# Editing an antibody Fv against a GNAT family N-acetyltransferase

The target is a GNAT family N-acetyltransferase from Alteromonadales: MQTYKEAAIEESDLLTSLVRRAKAHWGYPQEWMEEWKEELTISPSYIASNIVVVLESDKKIVGFFGLELKDGFAYLGHLWIEPSHIGTGLGKLLFAKVCKEALNRGYSTMELVADPNAEGFYRRYGATKIDEVHGSILGTPRVLPRLRLNLKSTNKSLNNDAEKRAF

The starting Fv, with VH and VL each numbered sequentially: VH: QVQLVQSGAEVKKPGASVKVSCKASGYNFYNSDMHWVRQAPGQGLEWMGEIIGFNGVINYNEKFNTRVTMTRDTSTSTVYMELSSLRSEDTAVYYCVLEYFSSGSSALVYWGQGTTVTVSS VL: DIQLTQSPSFLSASVGDRVTITCSASTSVYTVEWYQQKPGKAPKLLIYTTNKLQSGVPSRFSGSGSGTEFTLTISSLQPEDFATYYCHQDDFTGYTFGQGTKLEIK

Folding the sequences together gives this model.
């Protein structure tokens, strides 16, 4: 059974390991994974300062999100699924949960910077590209999409009005 | 128990529009996505699009080039699919289909009974 | 969009036969589903997440595969198994069905 829990600070190493397994699943070179080691760390201070919620299945952590509350928007810093559970729809459940969490805290928008391999996932759920983040990894240029999601969907029809297709 | 009940068969002329309804019960509208899938006579299954349950986002198969419009009315638990500028090749059975998450996975589990749309001159 | 190609498109077999239907994806996918459809009826889910049996589906049905190649196996055909079978996957850009495999009595 799937349950949600706030992450405990003591789960820092567990969550870090999950992030690194999930990132490695995309097939990045090991030298890139080593270079990203600090970026792929979920610190105790991150857990203490942000909204970090774990998804458990049969008492095992199978995913989590990290939501950072900014002035004017919520920022999705982390959304990760255990590789053995990718393709099962758990990512959607977790994303729906973080959207609801941001809404309950009064935000109308959420932003994130996506791994290129994950951009399609976020776009499926209504995120749109608003910018690009330019960087590099070991001398190789890397461009990441910055996405925004409008959390206050208006997709309901009291008179069967059509929802307009988004571009 | 999840049930999907679709509107009745339609006969249309080329150039017209058709709107098919699908009333759903016995599920959490927020956690389940509704899909439309059609099947022309003697042909396979063709995905037309979806409405995401938790936020109402709609994704269409590009093949329909904006001829398809999907809507939902959460107050009546009803979804709609409208196909405009009908052609004879749009003659098909149209299914609403609920993507349902259970036992740690999701799939297209519950299918409506189908709505036959016949386009003839 | 990811394309799914089923093989064979048509299969003639006898009651009691072991039957294998393949589904080839144009690029790697994580999982596939298998559906059975009888004439005049909506498709019925058989297998989800590549190899998990849907409730109420006989154990003679099984699924396997990974990456770009997936199979549906019926270990001993029964008269009610003569139908059309579809594989299906989703990705973040859409949902794709294979073209179908019609299984008929020999």
């Amino acid at each position: 059974m799937q349950t949600y829990k706030e992450a405990a600070i003591e789960e820092s190493d567990l969550l870090t390991s999950l992030v690194r397994r999930a990132k490695a699943h995309w097939g990045y070179p090991q030298e890139w994974m080593e270079e990203w080691k600090e970026e792929l760390t979920i610190s105790p201070s991150y857990i203490a300062s942000n909204i970090v919620v774990v998804l458990e299945s049969d008492k095992k952590i199978v995913g989590f999100f990290g939501l950072e509350l900014k002035d004017g928007f919520a920022y999705l810093g982390h959304l990760w699924i255990e590789p053995s559970h990718i393709g099962t729809g758990l990512g959607k459940l977790l994303f729906a949960k973080v959207c609801k969490e941001a809404l309950n805290r009064g935000y109308s928008t959420m932003e994130l910077v996506a791994d290129p391999n994950a951009e399609g996932f976020y776009r499926r759920y209504g995120a749109t590209k608003i910018d690009e983040v330019h960087g590099s990894i070991l001398g190789t240029p890397r461009v990441l999409p910055r996405l925004r999601l409008n959390l206050k969907s208006t997709n309901k029809s009291l008179n069967n009005d059509a929802e307009k297709r988004a571009f | 128990q999840v049930q999907l009940v679709q509107s009745g068969a339609e006969v249309k002329k080329p150039g017209a529009s058709v709107k098919v309804s699908c009333k759903a019960s016995g599920y959490n509208f927020y956690n389940s996505d509704m899909h439309w899938v059609r099947q022309a006579p003697g042909q396979g299954l063709e995905w037309m699009g979806e409405i995401i349950g938790f936020n109402g986002v709609i994704n269409y198969n590009e093949k329909f080039n904006t001829r398809v419009t999907m809507t939902r009315d959460t107050s009546t638990s009803t979804v709609y699919m409208e196909l405009s500028s009908l052609r004879s090749e749009d003659t098909a059975v149209y299914y609403c289909v609920l993507e349902y998450f259970s036992s740690g996975s999701s799939a297209l589990v519950y299918w409506g009974q189908g709505t036959t749309v016949t386009v003839s001159s | 969009d990811i394309q799914l190609t089923q093989s064979p498109s048509f299969l003639s077999a006898s009651v009691g036969d072991r039957v294998t239907i393949t589904c080839s994806a144009s690029t790697s996918v994580y999982t596939v589903e298998w559906y059975q459809q009888k004439p005049g009826k909506a498709p019925k889910l058989l297998i989800y997440t590549t190899n998990k049996l849907q409730s109420g589906v006989p154990s003679r049905f099984s699924g396997s595969g990974s990456g770009t190649e997936f199979t549906l196996t019926i270990s001993s055909l029964q008269p009610e198994d003569f139908a059309t079978y579809y594989c299906h996957q989703d990705d973040f850009t859409g949902y794709t069905f294979g073209q179908g495999t019609k299984l008929e009595i020999k």

All structures and changes in binding described here are computed predictions, and none has been confirmed by measurement.

## VH Phe101 to Glu

With VH Phe101 changed to Glu, does the binder become less sticky toward the target? No, it is predicted to be about equally sticky.

In CDR-H3, Phe101 rests against target Gln2, Gly89, Leu90 and Leu93. As the pose shifts, Glu keeps the Leu93 contact and forms a salt bridge with target Lys92, as does VH Glu99. Charge pairing may offset the lost hydrophobic packing. The working design keeps Phe.

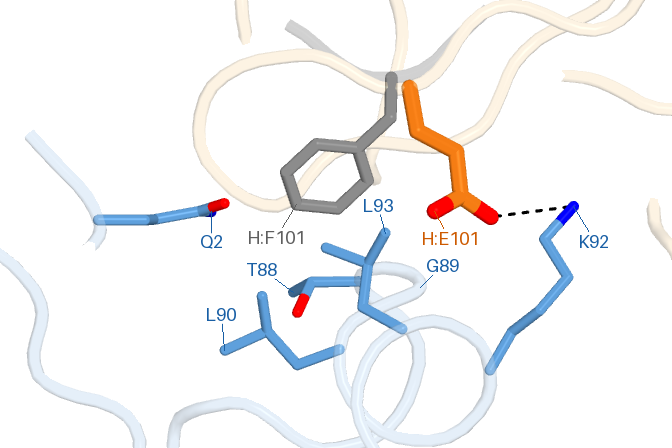
VH Phe101 to Glu, with the old side chain gray, the new one orange, and target residues including Leu90, Lys92 and Leu93 blue. The close-ups each come from a single predicted structure, whose polar contacts are dashed; the discussion ignores those that don't recur across predictions.

## VH Gly56 to Ala and Phe101 to Leu

Does changing VH Gly56 to Ala and Phe101 to Leu improve or spoil binding? In the prediction, it seems to do neither.

Position 56, in CDR-H2, makes no lasting target contact either way. Leu101 still meets target Gly89 and Leu93 in a shifted pose, suggesting that a smaller hydrophobic side chain suffices. Neither edit is kept.

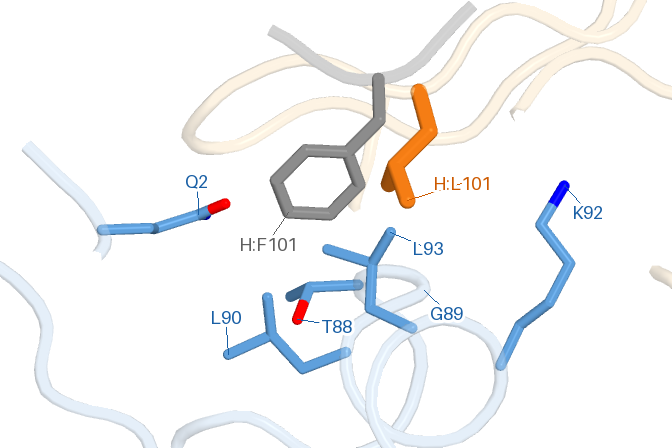
VH Phe101 to Leu beside target Gly89, Leu90 and Leu93.

## VH Phe29 to Ser

Is the VH Phe29 to Ser variant an improvement over the working design? Yes, it is a predicted improvement.

Neither side chain at this CDR-H1 position steadily touches the target, but nearby VH Asn31 gains packing against target Leu93. Removing a bulky ring may let the loop settle differently. This variant becomes the working design.

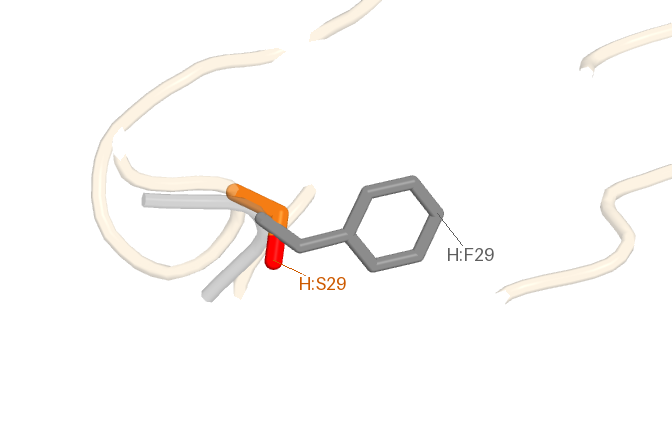
VH Phe29 to Ser, with no target residue close enough to draw.

## VL Phe92 to Asp

Would VL Phe92 to Asp be a step backward? No, the modelled result is more like standing still.

In CDR-L3, Phe92 lies against target Gly120 and Phe121, whereas Asp reaches only Gly120. The pose moves: VH Tyr30 meets target Lys100, and target Lys92 swaps its salt bridge from VH Asp33 to VH Glu99. These changes may balance out. Phe stays.

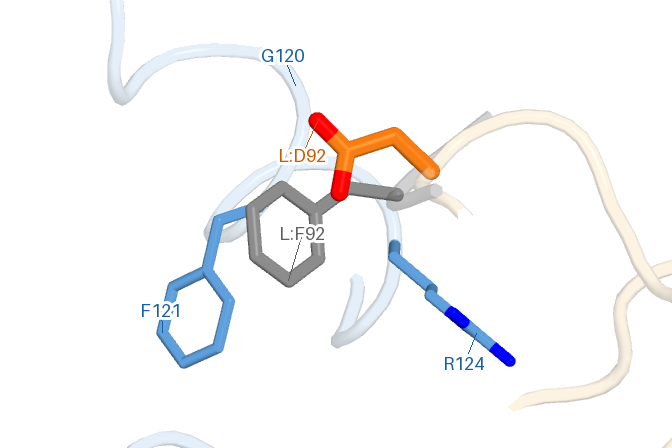
VL Phe92 to Asp near target Gly120, Phe121 and Arg124.

## VH Asn28 to Asp and Gly104 to Lys

After VH Asn28 to Asp and Gly104 to Lys, how well does the Fv bind? Probably better than before, according to the prediction.

Gly104 in CDR-H3 only grazes target Gln2 and Thr88, while the long, positive Lys forms a salt bridge with target Asp58. Position 28 in CDR-H1 has no steady contact before or after. The pose also shifts, bringing VH Tyr30 to target Lys100 and VH Glu99 to target Lys92.

The previous variant shows those same rearrangements without a gain, so the Asp58 bridge is a plausible cause, although neither edit is tested alone. Both join the working design.

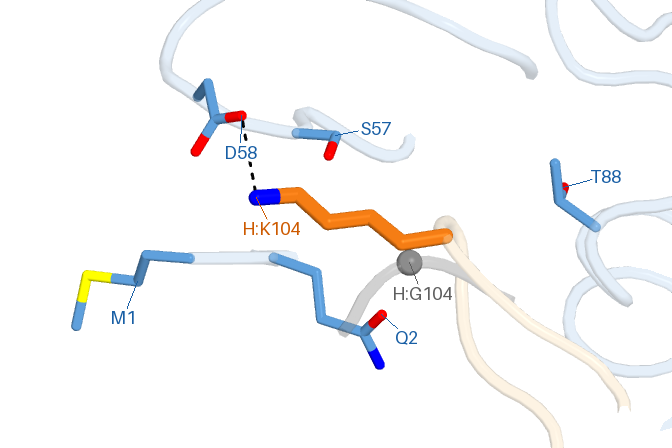
VH Gly104 to Lys near target Gln2, Asp58 and Thr88.

## VH Ser102 to Thr

Does VH Ser102 to Thr undermine what the working design does well? No, predicted binding keeps pace.

This CDR-H3 residue hydrogen-bonds to target Leu90, backbone to backbone. Thr preserves that bond and adds one to target Gly89, so its extra methyl appears tolerated. Ser stays.

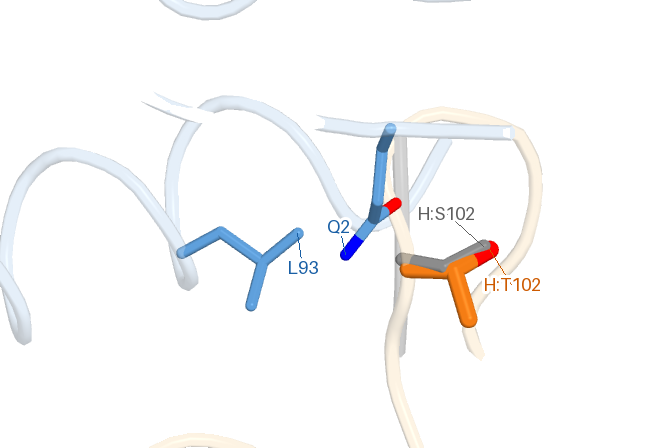
VH Ser102 to Thr beside target Gln2 and Leu93.

## VH Ser103 to Val

With VH Ser103 changed to Val, does the binder lose stickiness? No, it is computed to be about as sticky.

In CDR-H3, the Ser hydroxyl hydrogen-bonds to target Gln2 and Ser57. Val gives up those bonds but packs against target Gln2, Leu55 and Ser57, and its backbone bonds survive a shift in pose. The trade looks even, and the edit is left out.

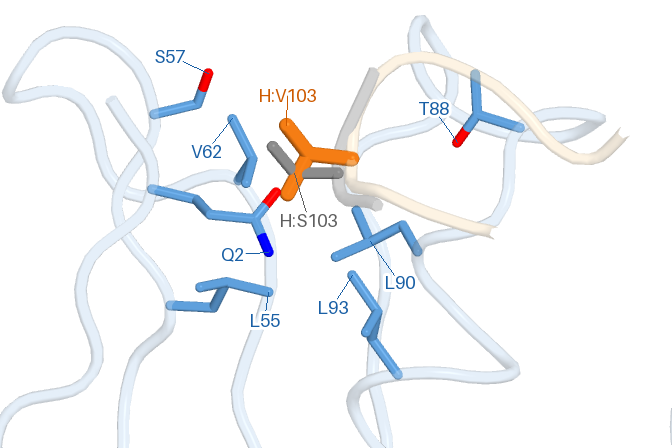
VH Ser103 to Val among target Gln2, Leu55, Ser57 and Thr88.

## VH Asn59 to Glu

Does VH Asn59 to Glu tend to improve or spoil binding? It tends to spoil it in the prediction.

Asn59 in CDR-H2 hydrogen-bonds to the backbone of target Arg124, which Glu hardly reaches. An acid near arginine sounds attractive, but Glu lacks the amide's hydrogen-bond donor, and VH Glu50 and VL Asp90 already pair with that charge. The lost bond is the likely cost, and Asn stays.

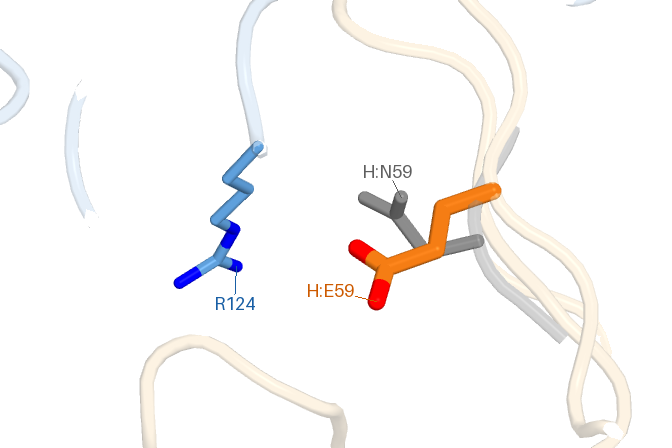
VH Asn59 to Glu beside target Arg124.

## VH Ser102 to Thr and Ser105 to Pro

Is combining VH Ser102 to Thr with Ser105 to Pro an improvement? No, it is a predicted step backward.

The pose shifts and CDR-H3 loses contacts. Pro105 gives up a light touch on target Thr88 and Gly89, Thr102 loses the backbone bond to target Leu90, and VH Ser103 loses bonds to target Gln2 and Ser57. Since Thr102 alone is tolerated, proline's restricted backbone probably distorts the loop, at least in this pairing. Both edits are dropped.

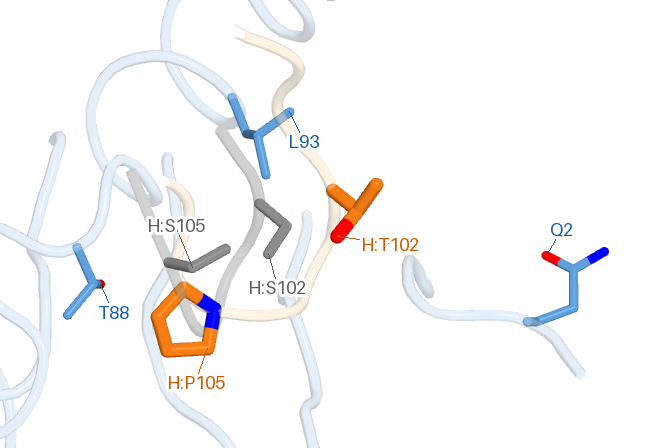
VH Ser102 to Thr and Ser105 to Pro near target Gln2, Thr88 and Leu93.

## VH Phe101 to Gln and Lys104 to His

Would VH Phe101 to Gln with Lys104 to His be a step backward? Yes, modelled binding worsens.

Gln101 still contacts target Gly89 and Leu93 and adds hydrogen bonds to the target backbone. The shorter, mostly neutral His104 loses the salt bridge to target Asp58, and in the shifted pose VH Tyr30 leaves target Ala96 and Lys100. Position 101 tolerates Glu and Leu, which points toward the lost bridge, but the two edits cannot be separated here. Neither is kept.

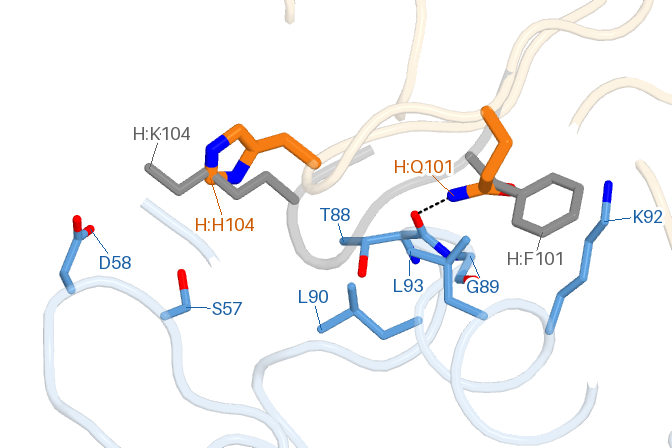
VH Phe101 to Gln and Lys104 to His near target Asp58, Thr88, Gly89 and Leu93.

## VH Ser102 to Asn

After VH Ser102 to Asn, how well is the Fv expected to bind? Probably about as well as before.

Asn loses the backbone bond to target Leu90 and only brushes the surrounding surface. That bond alone therefore seems dispensable. The working design is unchanged.

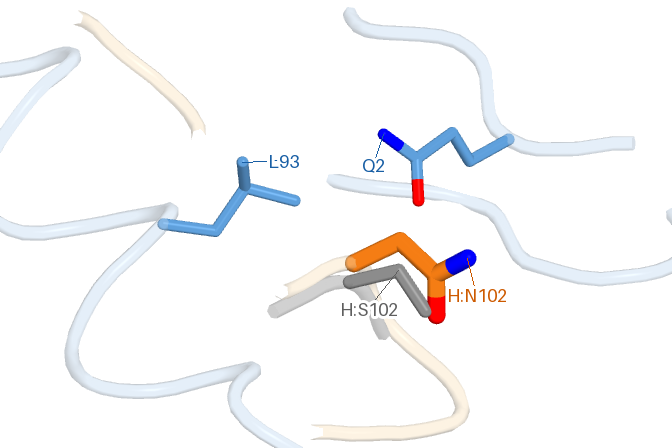
VH Ser102 to Asn beside target Gln2 and Leu93.

## VH Ile58 to Thr

Does VH Ile58 to Thr undermine the working design? No, it keeps pace in the prediction.

Although the pose moves, neither residue at this CDR-H2 position holds a target contact, which may be why the added polarity matters little. Ile stays.

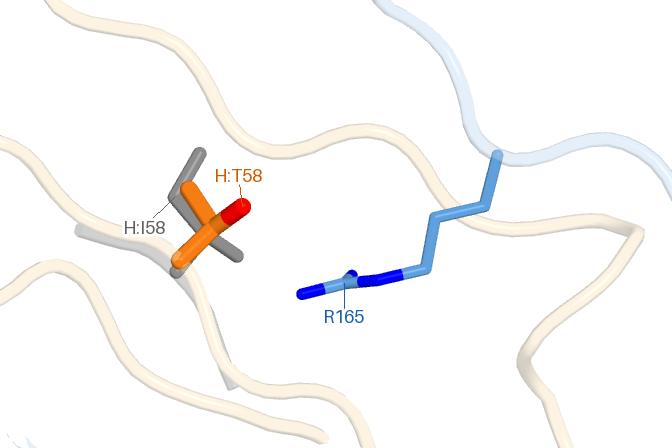
VH Ile58 to Thr with target Arg165.

## VH Tyr100 to Pro

With VH Tyr100 changed to Pro, does the binder become less sticky? No, its predicted stickiness is about equal.

Neither residue at this CDR-H3 position steadily engages the target. Elsewhere, hydrogen bonds to target His25, Gly87 and Leu90 disappear, while VH Tyr30 bonds to the backbone of target Ala96 and VH Asp33 pairs with target Lys92. Gains may cancel losses, and the edit is not kept.

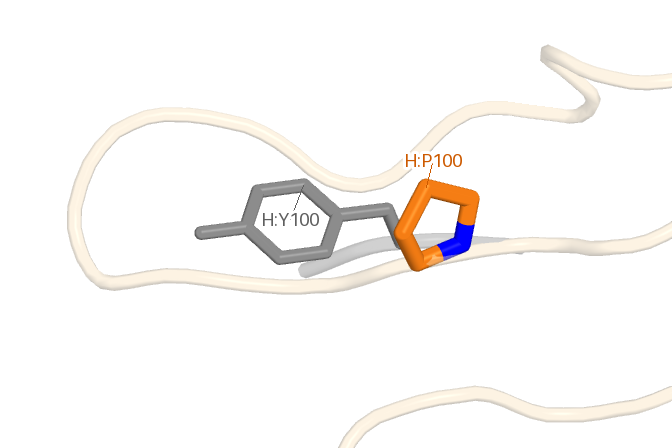
VH Tyr100 to Pro, with no target residue near enough to show.

## VH Ile58 to Thr and Ser103 to Val

Does pairing VH Ile58 to Thr with Ser103 to Val improve or spoil binding? It is predicted to do neither.

Thr58 again has no steady contact, and Val103 again exchanges side-chain hydrogen bonds for packing against target Leu55 and Ser57. The edits are as neutral together as apart, and neither is carried forward.

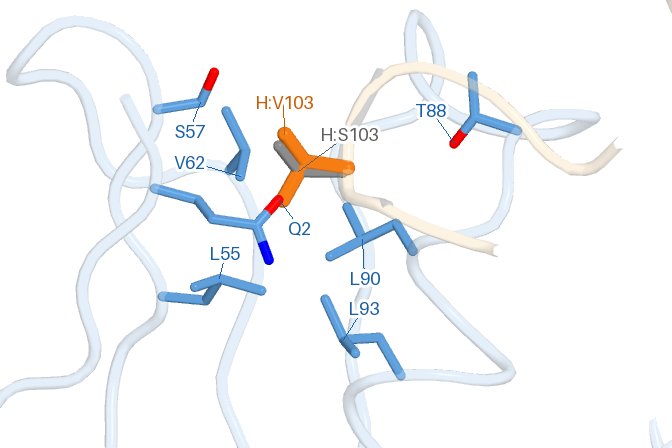
VH Ser103 to Val near target Gln2, Leu55 and Ser57.

## VH Phe54 to Val and Gly56 to Pro

Is the variant with VH Phe54 to Val and Gly56 to Pro an improvement? No, computed binding takes a step backward.

In CDR-H2, Phe54 covers target Phe95, Ala96, Cys99 and Tyr125, while Val reaches only Cys99. Pro56 loses glycine's faint contact with target Ser157, the pose shifts, and VH Asn55 moves its hydrogen bond from the backbone of target Tyr125 to that of Asn150. Lost hydrophobic coverage, a stiffened loop or both could be responsible. Neither edit is kept.

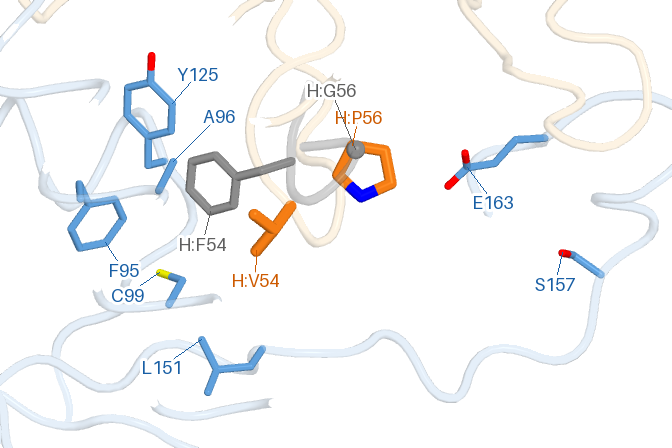
VH Phe54 to Val and Gly56 to Pro near target Phe95, Ala96, Cys99 and Tyr125.

## The resulting design and what the target favors

The best design by prediction carries VH Asn28 to Asp, Phe29 to Ser and Gly104 to Lys: VH: QVQLVQSGAEVKKPGASVKVSCKASGYDSYNSDMHWVRQAPGQGLEWMGEIIGFNGVINYNEKFNTRVTMTRDTSTSTVYMELSSLRSEDTAVYYCVLEYFSSKSSALVYWGQGTTVTVSS VL: DIQLTQSPSFLSASVGDRVTITCSASTSVYTVEWYQQKPGKAPKLLIYTTNKLQSGVPSRFSGSGSGTEFTLTISSLQPEDFATYYCHQDDFTGYTFGQGTKLEIK

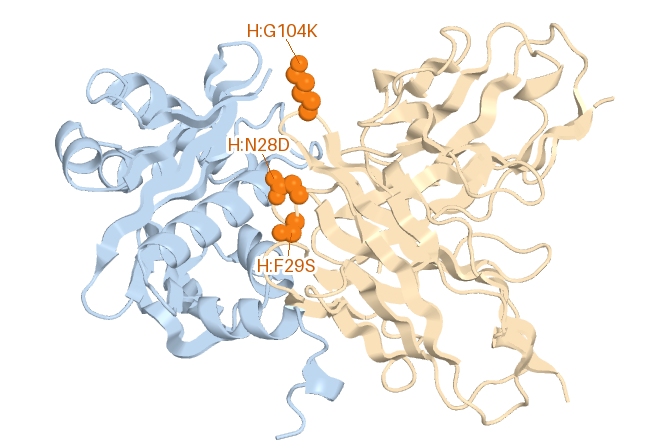
The whole complex, with the target pale blue, the binder pale orange and the side chains that differ from the start as orange spheres.

The predictions favor acidic partners for target Lys92 and Arg124, supplied by VH Glu50, VH Glu99 and VL Asp90, with VL Tyr95 hydrogen-bonding to both. They also favor a neutral amide at VH 59 for the backbone of target Arg124, and Ser over Phe at VH 29, outside the direct interface. On the less certain evidence of paired edits, they favor a large aromatic at VH 54 for the patch around target Phe95 and Tyr125, and a long, positive side chain at VH 104 to reach target Asp58.

VH 101 to 103 and VL 92 contact the target but accept some quite different side chains with little predicted change. The predictions argue against an acid at VH 59 and, more tentatively, against shrinking VH Phe54, removing the charge at VH 104, or placing proline at VH 56 or 105.